Nanobody design against a putative addiction module antidote protein

The target was a putative addiction module antidote protein from Gammaproteobacteria: MKTQQFDVSKYLDNDEMIAEYLKVAIEENDMSYFMLALGNVAKAKGMTQIAKDTGLGRESLYKAISGASQPKLDTVSKILNAIGLSLDIKQGSVSH

The starting nanobody, numbered sequentially along its chain: EVQLVESGGGLVQAGGSLRLSCVASGITRSLLNMAWYRQPPGNERDWVATIDGGLKFYADSVKGRFTVSRDNAKNTLYLQMNSLEPEDTATYYCWDNYRNIWGQGTLVTVSS

Every structure and binding outcome here was predicted by computer, and none was measured.

1. The first mutant carried S30N in the binder's CDR1, where serine formed a hydrogen bond with the target's E28. Predicted binding was essentially unchanged, so the starting design remained the running best. Asparagine made the same bond, and binder Y98 picked up a contact with target S32. Either small polar side chain apparently served here.

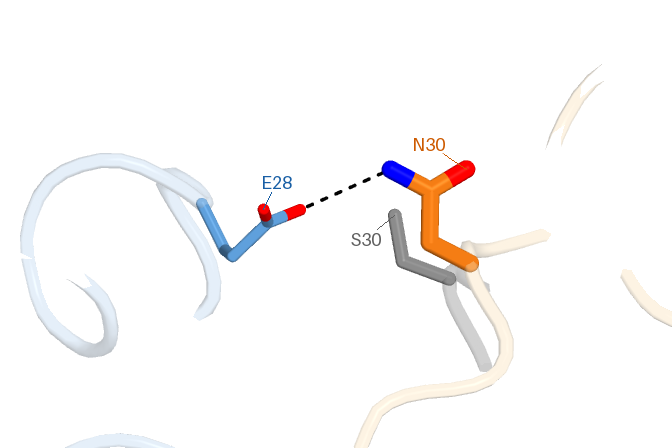
S30N beside target E28, with the old side chain in gray, the new one in orange and target residues in blue. Throughout, dashed lines are the polar contacts of just the one model drawn; the text follows the consensus of the predictions, so the two can differ.

2. This mutant combined N33I, L55Q and Y98W across the three CDRs. The binder's N33 had only grazed target Y33, while L55 lay against target M17 and Y21, and Y98 against target L36. It came out behind in the prediction and could not be placed reliably on the target. A polar glutamine may have suited the greasy M17 patch poorly, but any of the replacements could have been responsible.

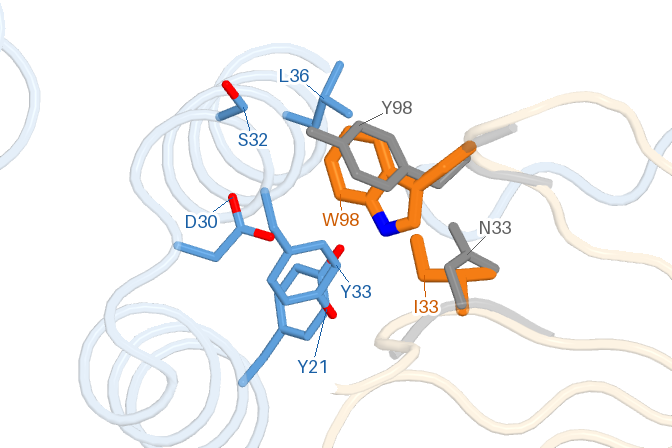
Y98W and N33I, overlaid on the earlier design's pose, near target Y21, S32, Y33 and L36.

3. Next came L55H and F57L in CDR2, with Y98K in CDR3. Besides the leucine on target M17 and Y21 and the tyrosine on target L36, this changed a phenylalanine nestled against target F6, V8 and Y11. The set was predicted to diminish binding. No dependable pose emerged, and the loss of hydrophobic surface at several sites was a plausible cause.

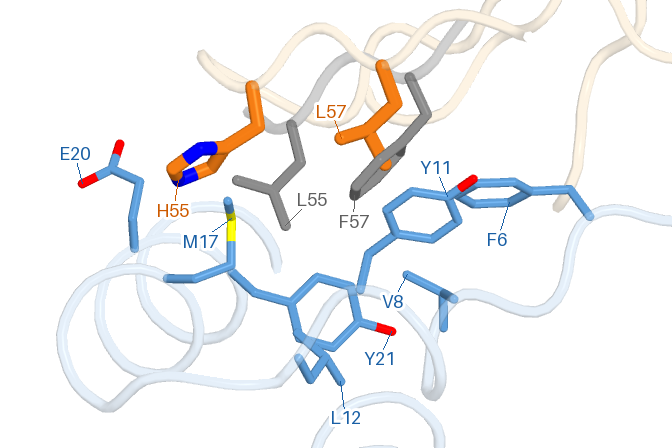
L55H and F57L near target F6, V8, Y11, M17 and Y21.

4. F57E changed only that phenylalanine, the binder's partner for target F6, V8 and Y11. The mutant came out behind the running best in the prediction, with its placement uncertain. Burying a carboxylate among nonpolar and aromatic side chains is costly, so this patch probably needed the ring, or at least could not accept a charge.

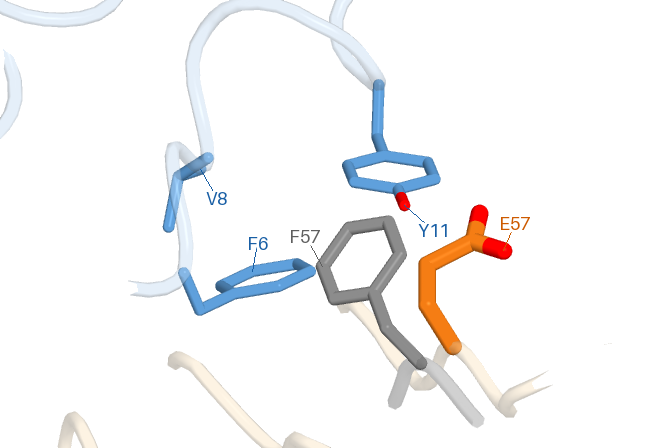
F57E beside target F6, V8 and Y11.

5. T50R, L55F and F57W all enlarged CDR2 side chains. T50 had rested on target F6, L55 on target M17 and Y21, and F57 on target F6, V8 and Y11. Together they were predicted to diminish binding. The complex was too uncertain to read contacts from, though crowding or the arginine's charge beside F6 might have explained the loss.

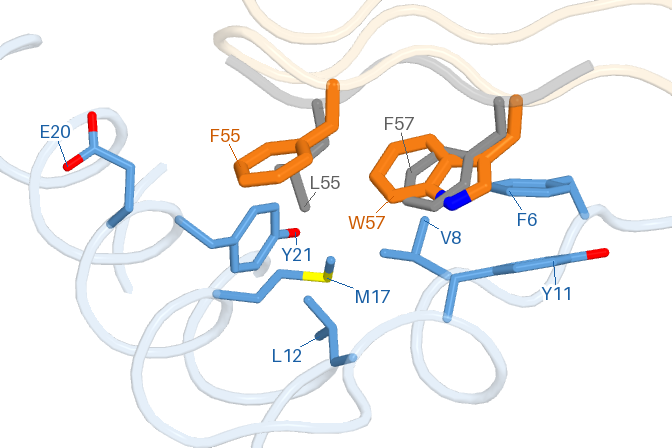
F57W and L55F near target F6, V8, Y11, M17 and Y21.

6. S30E put an acid in place of the binder serine that hydrogen-bonded to target E28. In the prediction this mutant came out behind, and it found no convincing position on the target. Serine and asparagine can both donate a hydrogen bond to a carboxylate, whereas glutamate normally cannot and would probably have been repelled.

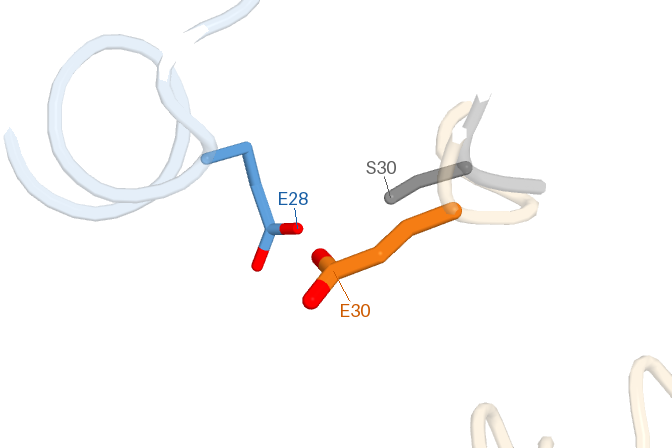
S30E, overlaid on the earlier design's pose, beside target E28.

7. This mutant joined R29L and L32W in CDR1 with T50R. The binder's R29 had formed a salt bridge with target D30, L32 had leaned on target E28 and Y33, and T50 on target F6. The combination was predicted to diminish binding and gave no trustworthy pose. Leucine could not have kept the salt bridge, and tryptophan or arginine may have been too bulky, but these effects could not be separated.

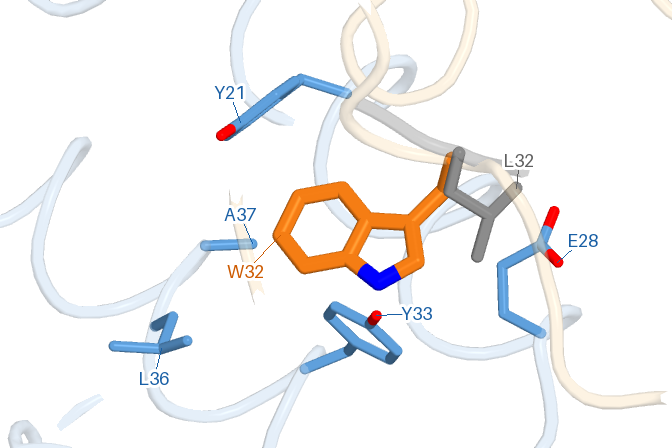
L32W near target Y21, E28, Y33 and L36.

8. G53L and G54F gave side chains to two CDR2 glycines, while Y98V shortened a CDR3 residue. The backbone of G53 had hydrogen-bonded to target Y33, G54 had just brushed target V24, and Y98 had touched target L36. The mutant came out ahead in the prediction and became the running best. L53 now lay against target Y21, V24, A25, E28 and Y33, and F54 against target E20, Y21 and V24. V98 met target S32 and Y33, binder N33 reached target Y33 and L36, and binder N97 also reached L36. Covering more of the target's helical surface probably outweighed the lost hydrogen bonds from binder positions 30 and 53 and the lost contact between L55 and target M17, although the credit belonged to the set.

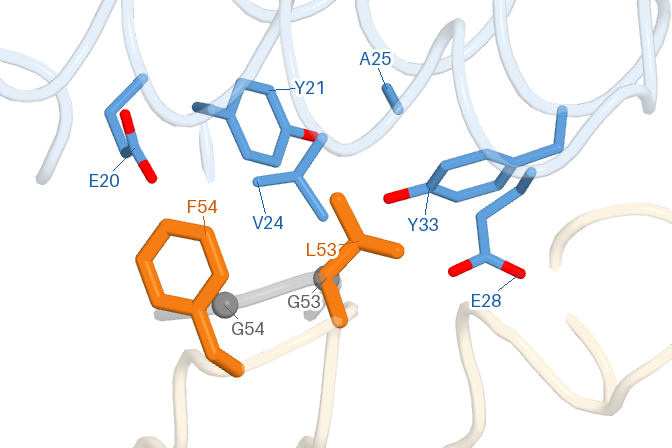
G53L and G54F against target E20, Y21, V24, A25, E28 and Y33.

9. R29S, D52N and L55Y were made on that new background. R29 had paired with target D30, D52 in CDR2 had hydrogen-bonded to target Y21 and Y33, and L55 had touched target Y21. The mutant came out far behind in the prediction, without a reliable pose. Asparagine resembles aspartate in shape but is a weaker acceptor for tyrosine hydroxyls, which may have mattered alongside the other changes.

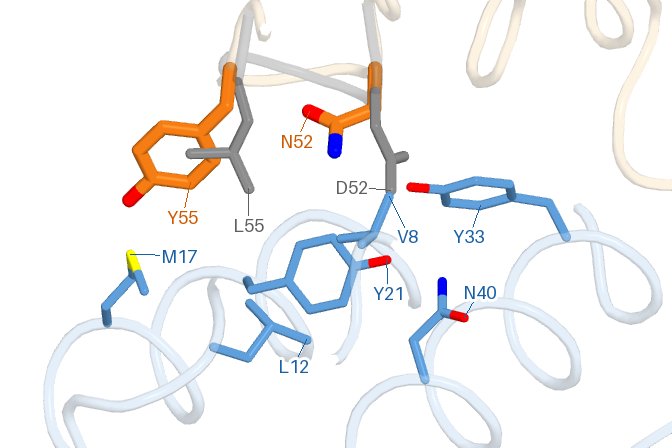
D52N and L55Y, overlaid on the earlier design's pose, near target M17, Y21 and Y33.

10. L32G, D52G and L55G removed the binder side chains that met target E28 and Y33, target Y21 and Y33, and target Y21, respectively. This was predicted to diminish binding sharply, and the arrangement of the complex became uncertain. The glycines presumably left the target's tyrosines short of partners and may also have loosened the loops.

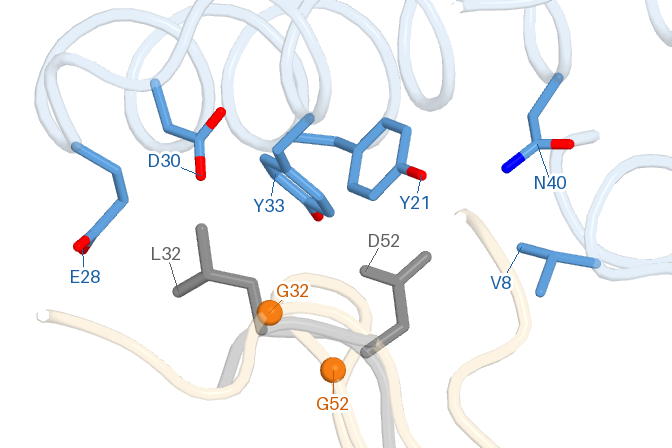
D52G and L32G, overlaid on the earlier design's pose, near target Y21, E28 and Y33.

11. L32I exchanged the CDR1 leucine on target E28 and Y33 for its isomer. The mutant came out behind in the prediction. Isoleucine kept those contacts and added target D30, but the neighboring binder N33 lost touch with target L36. Branching closer to the backbone may have nudged the loop, suggesting that shape mattered as well as hydrophobicity.

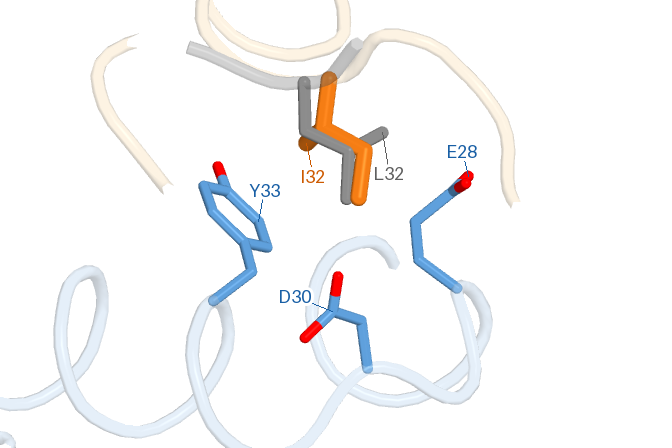
L32I beside target E28, D30 and Y33.

12. S30N was tried again, now that the binder's serine only skimmed target E28. It was predicted to boost binding, and the mutant became the running best. Asparagine restored the hydrogen bond to E28, and binder R29 gained one to the backbone of target N29. In the first mutant serine had already supplied the E28 bond, whereas here the longer side chain probably closed a gap.

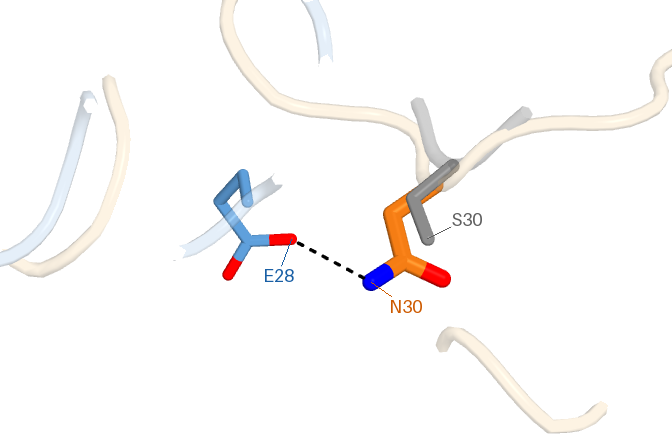
S30N beside target E28.

13. K56I replaced a CDR2 lysine that had no lasting contact with the target. This mutant came out ahead in the prediction and took over as the running best. Isoleucine made no lasting contact either, so the interface contacts did not explain the gain.

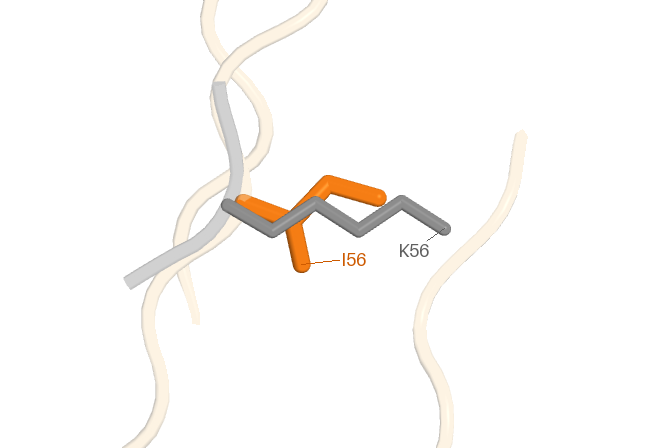
K56I, with no target residue close enough to be drawn.

14. V98Y restored the original CDR3 tyrosine where valine had been touching target S32 and Y33. The replacement was predicted to diminish binding greatly. Tyrosine hydrogen-bonded to target D30 and lay against D30, S32 and L36, but binder N33 lost target Y33 and L36, and binder N97 lost L36. The large ring apparently held its neighbors off the target, a cost its own contacts did not repay.

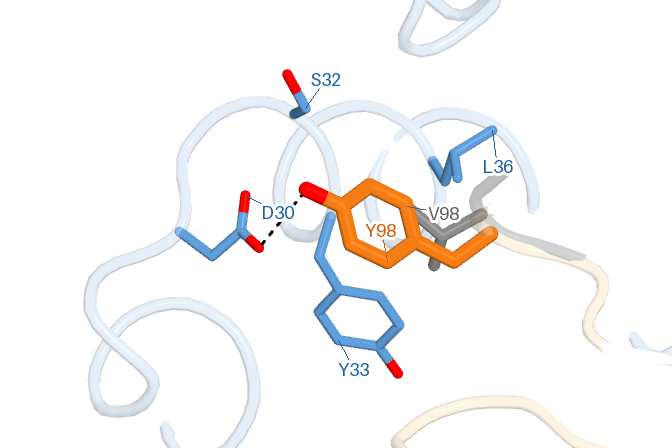
V98Y near target D30, S32, Y33 and L36.

15. This mutant brought together R29H, T50I and R99K. The binder's R29 had touched target D30 and hydrogen-bonded to the backbone of target N29, T50 had sat on target F6, and R99 in CDR3 had grazed D30. The set was predicted to boost binding and was kept in the running best. H29 hardly reached D30, K99 had no steady partner, and I50 stayed on F6. Framework R45 gained a backbone-to-backbone hydrogen bond with target K2, and both bonded to and rested on target T3. Meanwhile binder N33 and N97 lost target L36, and V98 lost target S32. A more hydrophobic partner for F6 and a closer grip on the target's N-terminus may have helped, but no replacement was tested alone.

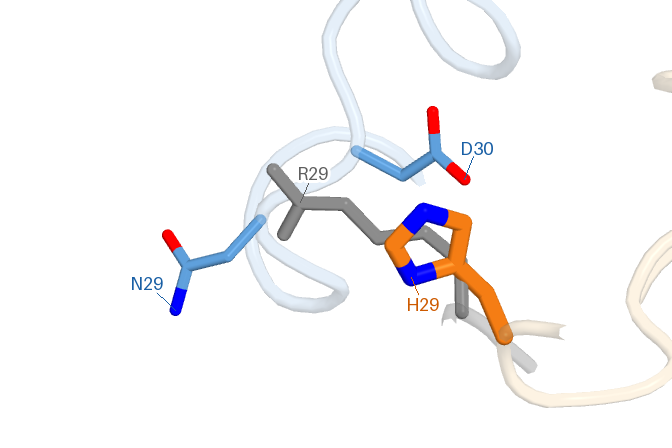
R29H near target N29 and D30.

16. D52L, F54L and F57L placed leucines along CDR2. D52 had bonded to target Y21 and Y33, F54 had covered target E20, Y21 and V24, and F57 had met target F6, V8 and Y11. In the prediction the mutant came out far behind, with no credible placement. Leucine could supply neither the aspartate's hydrogen bonds nor a broad aromatic face, and either loss might have contributed.

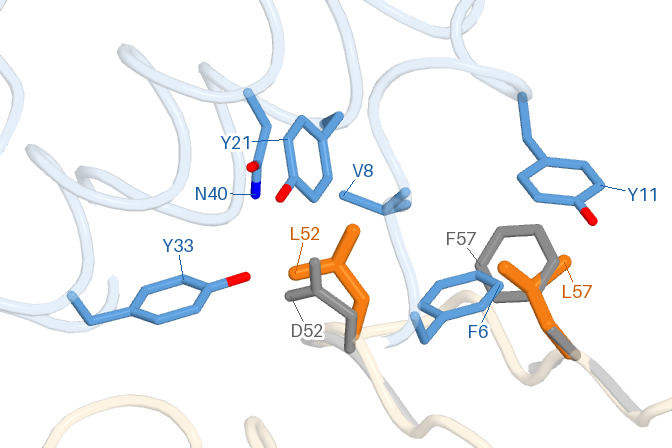
D52L and F57L, overlaid on the earlier design's pose, near target F6, V8, Y11, Y21 and Y33.

17. L53I, F54I and V98S altered the binder leucine on target Y21, V24, A25, E28 and Y33, the phenylalanine on target E20, Y21 and V24, and the valine on target Y33. They were predicted to diminish binding by a wide margin, and the pose was left in doubt. The isoleucines may have fitted the loop or the helix poorly, and serine offered less nonpolar surface, though the individual effects remained unknown.

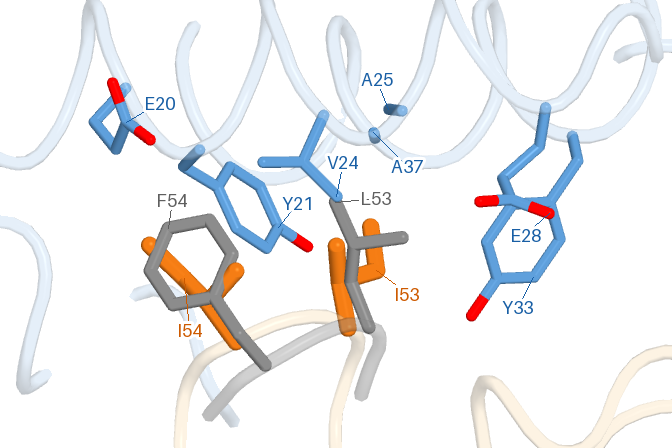
L53I and F54I near target E20, Y21, V24, A25, E28 and Y33.

The overall best was mutant 15, which carried R29H, S30N, T50I, G53L, G54F, K56I, Y98V and R99K relative to the start. It came out far ahead of the starting nanobody in the prediction, with a moderately confident interface.

Its sequence was: EVQLVESGGGLVQAGGSLRLSCVASGITHNLLNMAWYRQPPGNERDWVAIIDLFLIFYADSVKGRFTVSRDNAKNTLYLQMNSLEPEDTATYYCWDNVKNIWGQGTLVTVSS

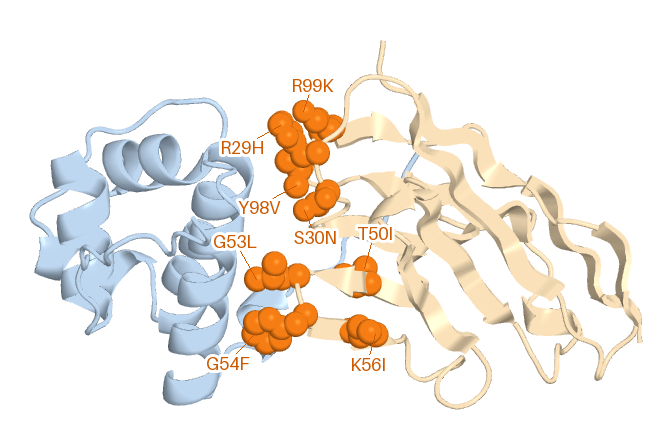
The final complex, with the target in pale blue, the binder in pale orange and side chains that differ from the start as orange spheres.

For this target, the predictions favored a binder whose CDR2 carried the center of the interface. D52 accepted hydrogen bonds from target Y21 and Y33, while hydrophobic L53, F54 and L55 covered the helix from target M17 to E28. Aromatic F57 met target F6, V8 and Y11, with I50 and W47 also on F6. Framework Y37, Q39, E44, R45, D46 and W102 held the target's N-terminal stretch, partly through backbone hydrogen bonds. Elsewhere, the preferred residues were a neutral hydrogen-bond donor at binder position 30 for target E28, leucine at 32 and a compact valine at 98 against target Y33, and, for no evident reason, isoleucine at 56. The starting salt bridge to target D30 was dispensable.

The predictions argued against glutamate at binder position 30 or 57, isoleucine at 32, and tyrosine at 98 once CDR2 had been filled out. Replacing D52 or L55, or putting arginine at 50, also accompanied predicted losses, but always with other changes, so those cautions are less certain.